# Fitting a nanobody to a ChrR-like cupin protein

The starting design is a nanobody modelled against a ChrR-like cupin domain-containing protein.

Target: MRFSMNNKNTPPVLDALLIEALATASPAEAPSADASARMREQLFQRVHQPAADYLFVHSHQGDWVRLRRGISQKLLREDAQTRSFLLRMEPGSRLPPHDHALDEEALVLEGDATINGVLCHAGDYHLAPHGKPHDWLTTESGCLLFIRGAADRHAR

Starting nanobody: QVQLQESGGGLVEAGGSLRLSCLGSGLVSRLDLEGWFRQAPGKEREFVASINSKSGSTNYADSVKGRFTISRDNAKNTVYLQMSSLKPEDTAVYYCAGGGIFFPAVWGQGTQVTVSS

Predicted structure:
Amino acid sequence: MRFSMNNKNTPPVLDALLIEALATASPAEAPSADASARMREQLFQRVHQPAADYLFVHSHQGDWVRLRRGISQKLLREDAQTRSFLLRMEPGSRLPPHDHALDEEALVLEGDATINGVLCHAGDYHLAPHGKPHDWLTTESGCLLFIRGAADRHAR
Amino acid sequence: QVQLQESGGGLVEAGGSLRLSCLGSGLVSRLDLEGWFRQAPGKEREFVASINSKSGSTNYADSVKGRFTISRDNAKNTVYLQMSSLKPEDTAVYYCAGGGIFFPAVWGQGTQVTVSS
């Protein structure tokens, strides 16, 4: 699906990207067995972590979830204030400017990422202050990022 | 972690009106955008309307502009699609969907809208 652009109106970039991502996803088709299998896997992983005061997520653990074409996420942890996750971006994918409720940290683990116009490689770190939108995050060869940002509240 | 549930579908005569509702539960604040898609028998799913939960900006497919209005009640975590001047071509299963920059797509189960001539 594509939006037409004209002189007076362009859709906000984030809205257009999310509409396209929704348009390419399937309506709820996954059988309940697949959802049950994922829940059982997560439960078994927690049983094998005896140190209750510490959290370990080994590289083979956790579930990659596709957010949209070329972008996948693995949640590492979340509490009431913040969450930490990995973001895997295929070559040429882009992350649009967006607002953050708290400062958003990004550490490049693999590949390349251009963040606010600055090329970053593995080991490079970026902090996006809350309330200050940044430019697109892009990758030419693909990247793996660690990201920490605000958690959202559960709706009741 | 986010569930969407549609309601309000049914049978209506051409020229009539119908309001669809999409109730969100769970971590709904992670959604940046919510909207409606529809799928008629034998056709591909198509975009109908969207609303950004943060900015309030709206978008509409050309086929529904001027006839459909999307809105959101933040206190109720509910998105509405007010449909008026309905045509037989609007007959479809209507799906509520949502997503975010760091949150994957979620979909409701769909609600049937049938417009009779």

Numbering is sequential, not by antibody convention. Binder L33, F37, F47 and W107 cover a target helix carrying L18, I19 and L22. From CDR3, I101 and F102 reach toward target L95 and H98, while R30 in CDR1 forms a salt bridge with target E78.

However plausible, all structures and binding effects here are computed, not measured. Each design mutates the parent, the best nanobody so far.

## P104F

Q: P104 in CDR3 rests against target V65 and L67. Is P104F positive, negative or null for affinity?

A: Negative, most likely. No reliable pose emerges; the loop may need proline's compact, rigid ring.

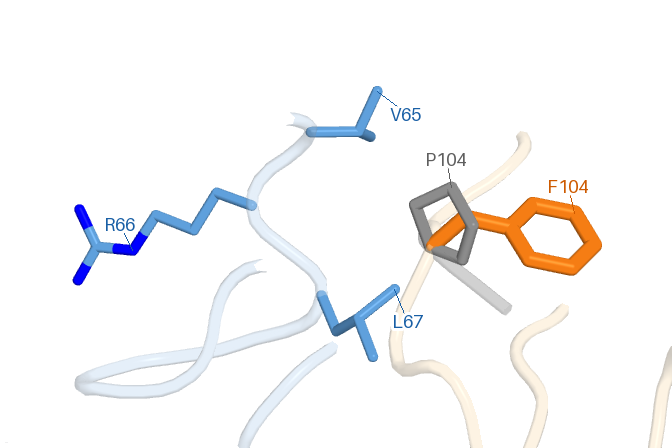
P104F is overlaid on the parent's pose, with the old side chain gray, the new orange, and target V65, R66 and L67 blue. Here and below, any dashes link polar atoms that lie close in one sampled model; a bond that most other predictions lack is treated as absent in the text.

## S29L+G98Y

Q: S29 in CDR1 hydrogen-bonds to the target's R153 backbone, and G98 in CDR3 grazes target L22. How does S29L+G98Y change affinity?

A: It is predicted to lower it. The pose is uncertain, so a lost hydrogen bond and crowding by tyrosine are only possible explanations.

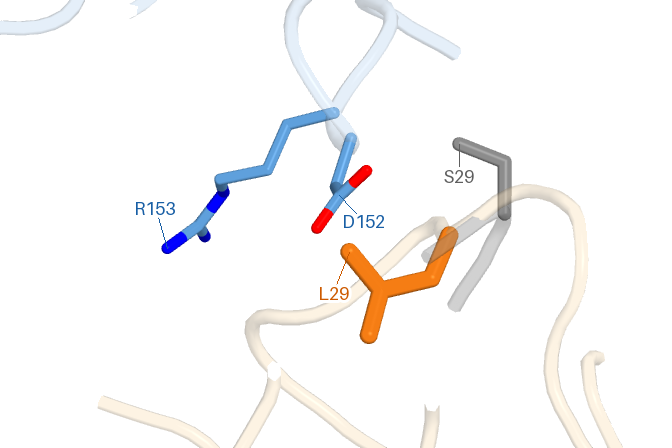
S29L appears beside target D152 and R153.

## A105P

Q: A105 in CDR3 lightly brushes target L22, A25 and L67. Does A105P gain or lose affinity?

A: It gains predicted affinity and becomes the parent. Proline settles against target L22 and A25, and binder F102 adds a backbone hydrogen bond to target R83. The ring may both fill space and steady the loop.

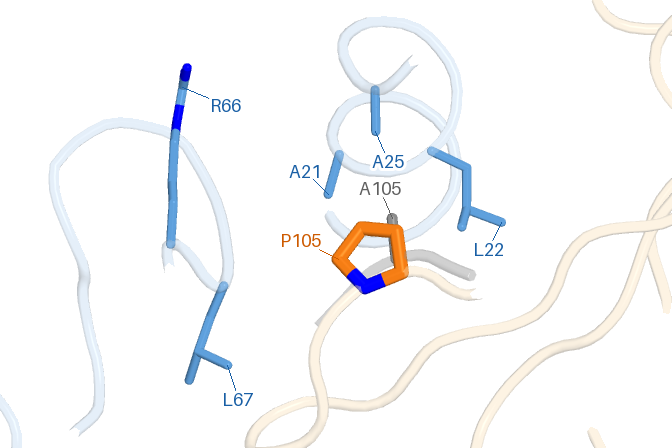
A105P is shown with target A21, L22, A25 and L67.

## G99M

Q: G99 in CDR3 just reaches target L18 and L22. Does G99M compromise binding?

A: Yes, predicted binding is compromised. Methionine contacts target L18, A21, L22 and R68, but binder R45 loses its hydrogen bond to target A23, and binder K54 its salt bridge. The long side chain may nudge the partners out of alignment.

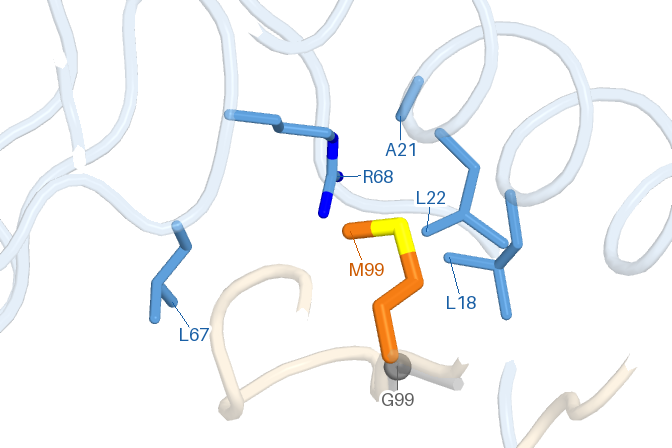
G99M is shown with target L18, A21, L22 and R68.

## N59V

Q: N59 in CDR2 leans on target P11. Is N59V positive, negative or null for affinity?

A: Null, most likely, so the parent stays. Valine keeps target P11 and adds I19, apparently too little extra burial to matter.

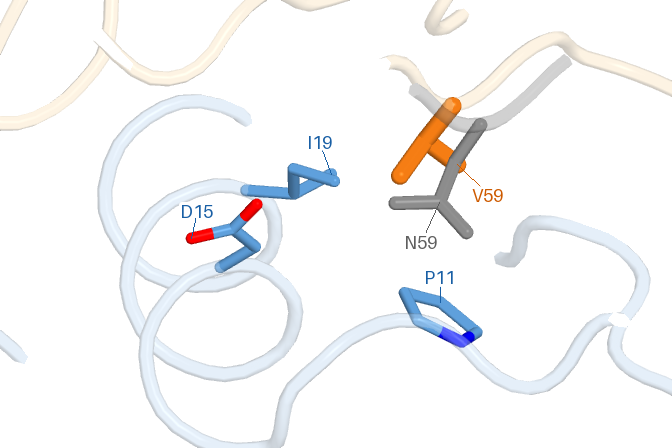
N59V appears beside target P11, D15 and I19.

## K54G+N59M

Q: In CDR2, K54 forms a salt bridge with target D99 and touches H154, while N59 meets target P11. How does K54G+N59M change affinity?

A: It is predicted to raise it, and both mutations carry forward. Glycine only skims target H154, methionine spans target F3, M5, D15 and I19, and binder S29 gains a backbone hydrogen bond with target R153. Either mutation could be responsible.

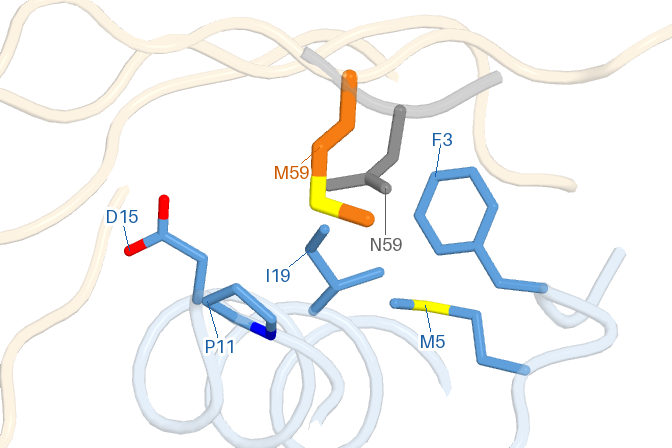
N59M is shown with target F3, M5, D15 and I19.

## N52H

Q: N52 in CDR2 hydrogen-bonds to target D15. Does N52H gain or lose affinity?

A: It loses predicted affinity. Histidine still touches D15 but makes no hydrogen bond, suggesting that asparagine's amide is better placed for this carboxylate.

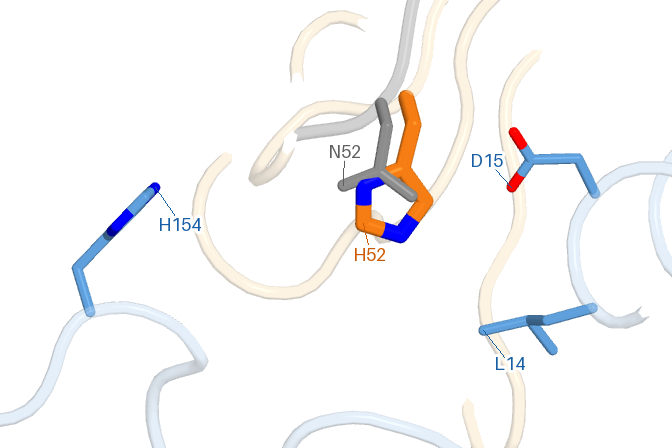
N52H appears beside target L14, D15 and H154.

## I101Y

Q: I101 in CDR3 nestles among target L14, L95, P96 and H98, with a backbone hydrogen bond to R68. Does I101Y compromise binding?

A: No, predicted binding is about the same, and the parent stays. Tyrosine keeps those contacts and bonds to the P96 backbone. Losses elsewhere, including binder F102's contact with target L95, may cancel that gain.

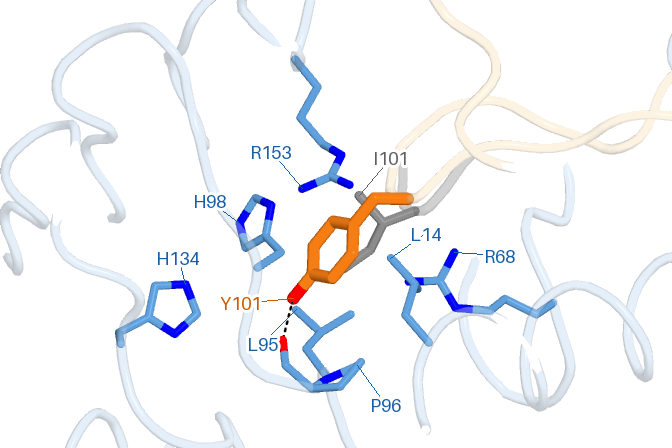
I101Y is shown with target L14, R68, L95, P96 and H98.

## L33F+P105Y

Q: L33 in CDR1 lies against target D15, L18 and I19, and binder P105 against target L22 and A25. Is L33F+P105Y positive, negative or null for affinity?

A: Strongly negative, by prediction. The pose shifts: phenylalanine meets target L14, L17 and L18, while tyrosine meets E20, A21 and T24 and bonds to the L17 backbone. One or both rings may be too bulky for the original fit.

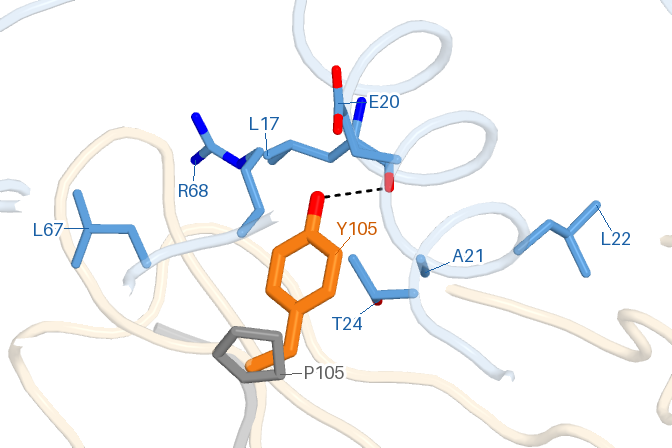
P105Y appears beside target L17, E20, A21 and T24.

## G99T+F102Y

Q: Binder G99 grazes target L18, while binder F102 sits among target F85, L87, L95, H98, E104 and I147. How does G99T+F102Y change affinity?

A: It is expected to raise it, and this design becomes the parent. Threonine contacts target L18 and L22, perhaps fitting where methionine is too long. Tyrosine retains most of the pocket contacts and hydrogen-bonds to target E104. Neither mutation can be credited separately.

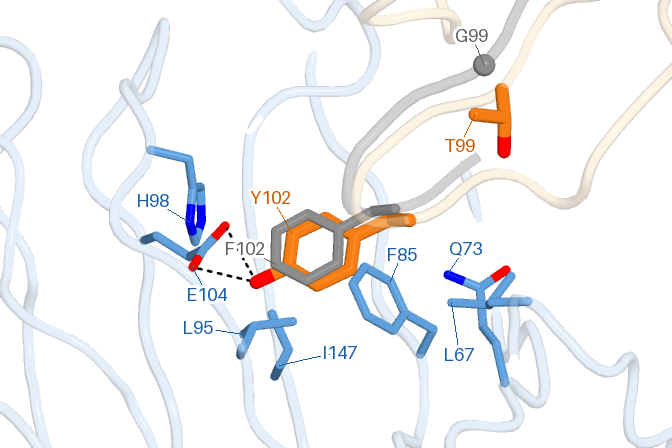
G99T+F102Y is shown with target Q73, F85, L95, E104 and I147.

## L33Y

Q: Binder L33 covers D15, L18 and I19 on the target helix. Does L33Y gain or lose affinity?

A: It loses a great deal of predicted affinity. Tyrosine touches only target L14, and binder R45 loses its hydrogen bond to target L22. The ring probably cannot fit leucine's space.

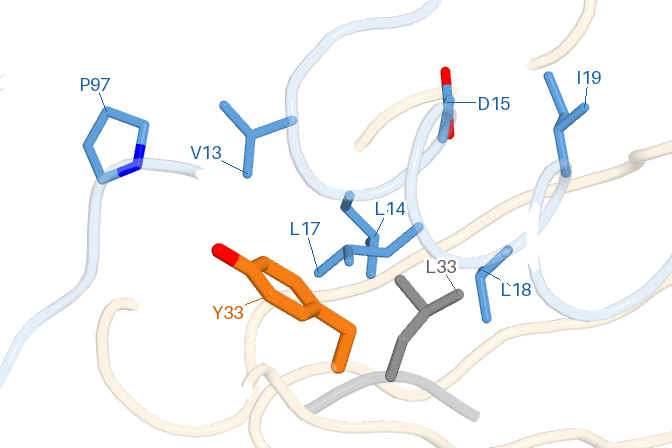
L33Y appears beside target L14, D15, L18 and I19.

## L31E+L33I

Q: In CDR1, L31 skims target R153 and H154, while L33 meets target D15, L18 and I19. Does L31E+L33I compromise binding?

A: Yes, modelled binding weakens. Glutamate finds no lasting partner, isoleucine misses I19, and binder S29 loses its backbone bond with R153. Either mutation might unsettle CDR1.

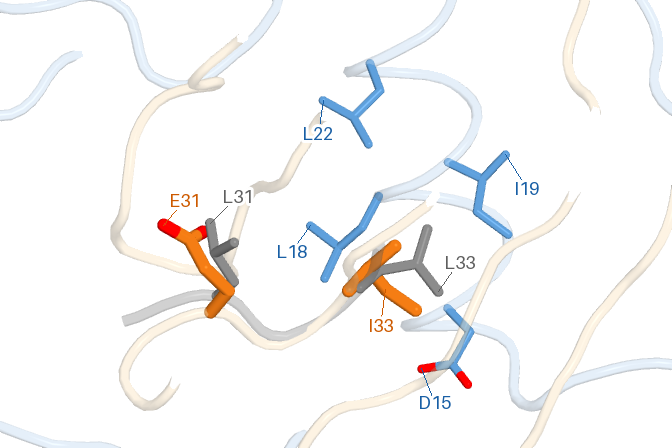
L31E+L33I is shown with target D15, L18, I19 and L22.

## G54H+G100Y

Q: Binder G54 brushes target H154, and the backbone of G100 in CDR3 hydrogen-bonds to target R68. Is G54H+G100Y positive, negative or null for affinity?

A: Strongly negative, most likely. No dependable pose shows why, but glycine allows tight turns and close approaches that rings could obstruct.

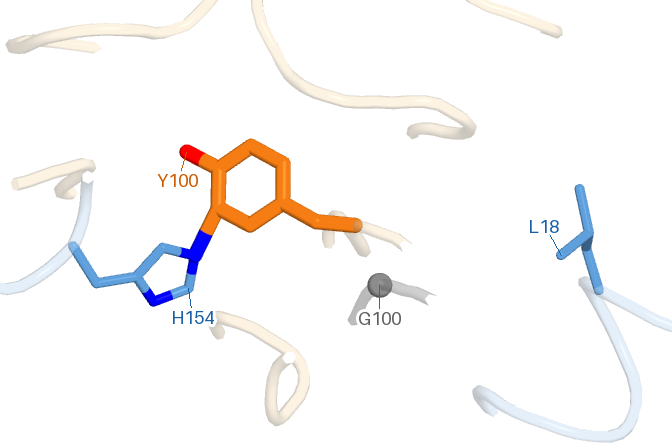
G100Y appears beside target L18 and H154.

## M59N

Q: Binder M59 now contacts target F3, P11, D15 and I19. How does the reversion M59N change affinity?

A: It probably leaves it unchanged, and the parent keeps methionine. Asparagine touches P11 and I19 and hydrogen-bonds to D15, apparently an even trade. This points to K54G as the source of the pair's earlier predicted gain.

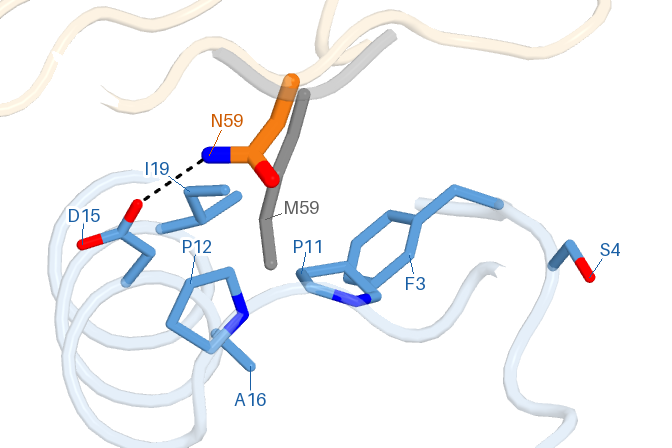
M59N is shown with target F3, P11, D15 and I19.

## L33I

Q: Binder L33 rests on target D15, L18 and I19. Does L33I alone gain or lose affinity?

A: It loses predicted affinity. Isoleucine touches the same residues, so the contacts do not explain the loss; branching nearer the backbone may fit less well.

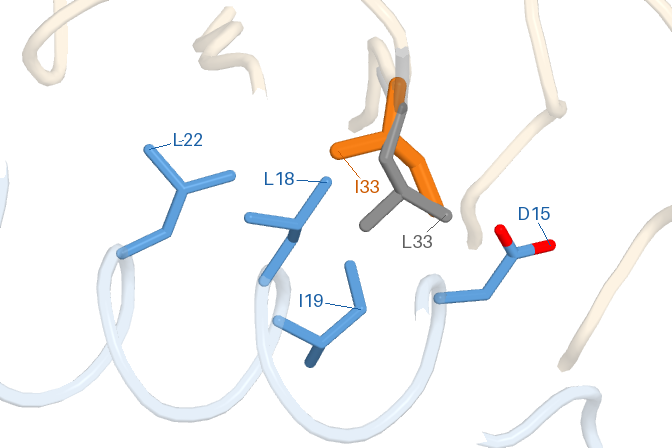
L33I appears beside target D15, L18, I19 and L22.

## T99D+G100S

Q: Binder T99 touches target L18 and L22, and binder G100 bonds through its backbone to target R68. Does T99D+G100S compromise binding?

A: Yes, predicted binding suffers badly, and no pose is convincing. Burying a charge against leucines may be costly, or the loop may need glycine's flexibility.

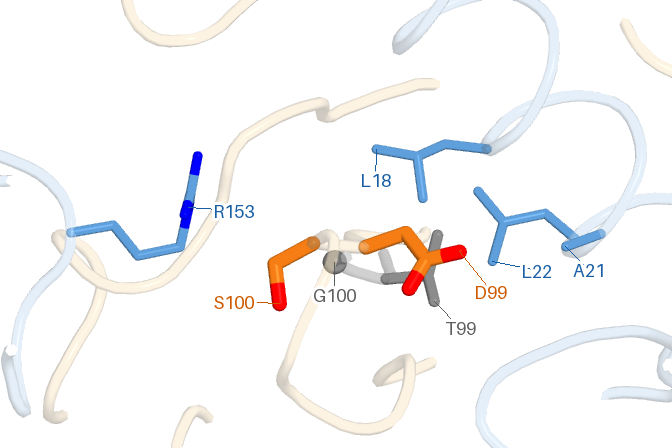
T99D+G100S is shown with target L18, A21, L22 and R153.

## L33P+S53G

Q: Binder L33 meets target D15, L18 and I19, while S53 in CDR2 just reaches target H154. Is L33P+S53G positive, negative or null for affinity?

A: Strongly negative, by prediction. Both positions keep their partners, but binder D32 approaches the similarly charged target D15, and binder S29 loses its backbone bond with target R153. Either mutation may distort the backbone.

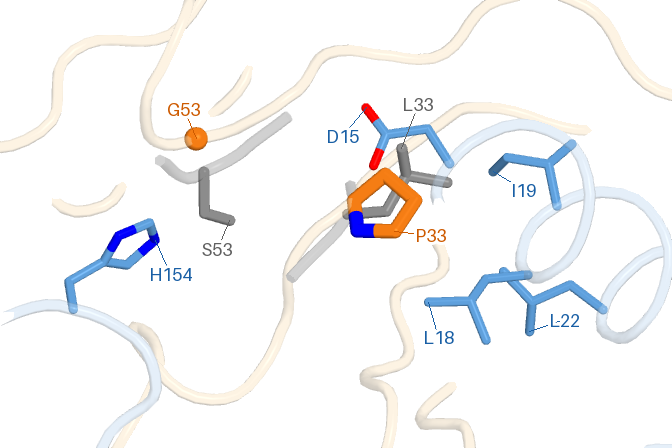
L33P+S53G appears beside target D15, L18, I19 and H154.

## G54K

Q: Binder G54 makes only glancing contact with target H154. How does the reversion G54K change affinity?

A: It is predicted to lower it sharply. Lysine lands near target R153 without recovering its salt bridge to D99, and binder S29 loses contacts with target D152 and R153. Repulsion between positive charges is a likely cause.

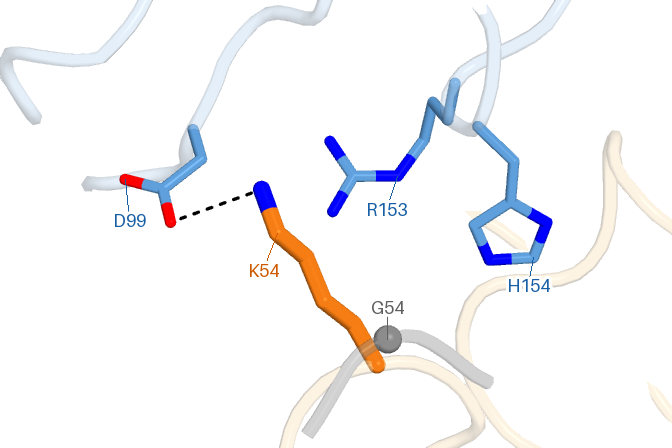
G54K is shown with target D99, R153 and H154.

## What this target wants

The best design is K54G+N59M+G99T+F102Y+A105P. It is predicted to bind far better than the start, with moderate confidence in its modelled interface.

Final nanobody: QVQLQESGGGLVEAGGSLRLSCLGSGLVSRLDLEGWFRQAPGKEREFVASINSGSGSTMYADSVKGRFTISRDNAKNTVYLQMSSLKPEDTAVYYCAGTGIYFPPVWGQGTQVTVSS

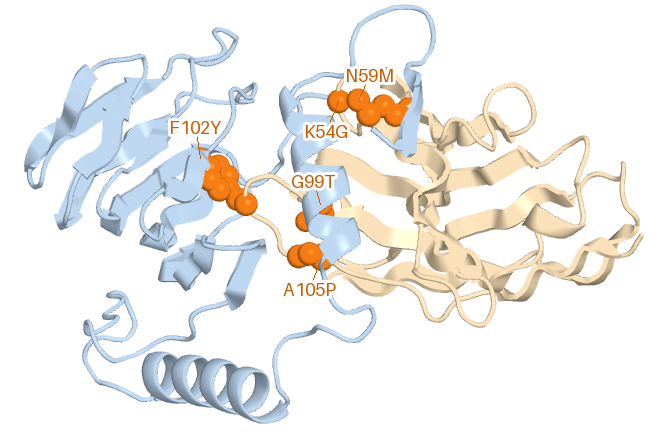
The final complex shows the target in pale blue, the binder in pale orange and the mutated side chains as orange spheres.

Along the target helix, the predictions favor a snug hydrophobic surface: leucine at binder position 33 and proline at 105, supported by F37, F47, W107 and the hydrogen bonds of R45. In CDR3, they favor keeping P104 and probably G100, and pairing a small threonine at 99 with a tyrosine at 102 that reaches target E104.

The favored polar contacts join binder N52 to target D15, binder R30 to target E78 and D152, and binder S29 to target D152 and R153. Binder position 54 does best as glycine, while 59 accepts asparagine, valine or methionine, and 101 accepts isoleucine or tyrosine.

The predictions argue against replacing binder L33, N52 or P104, placing a positive charge at 54, or putting a long side chain, and possibly an acidic one, at 99.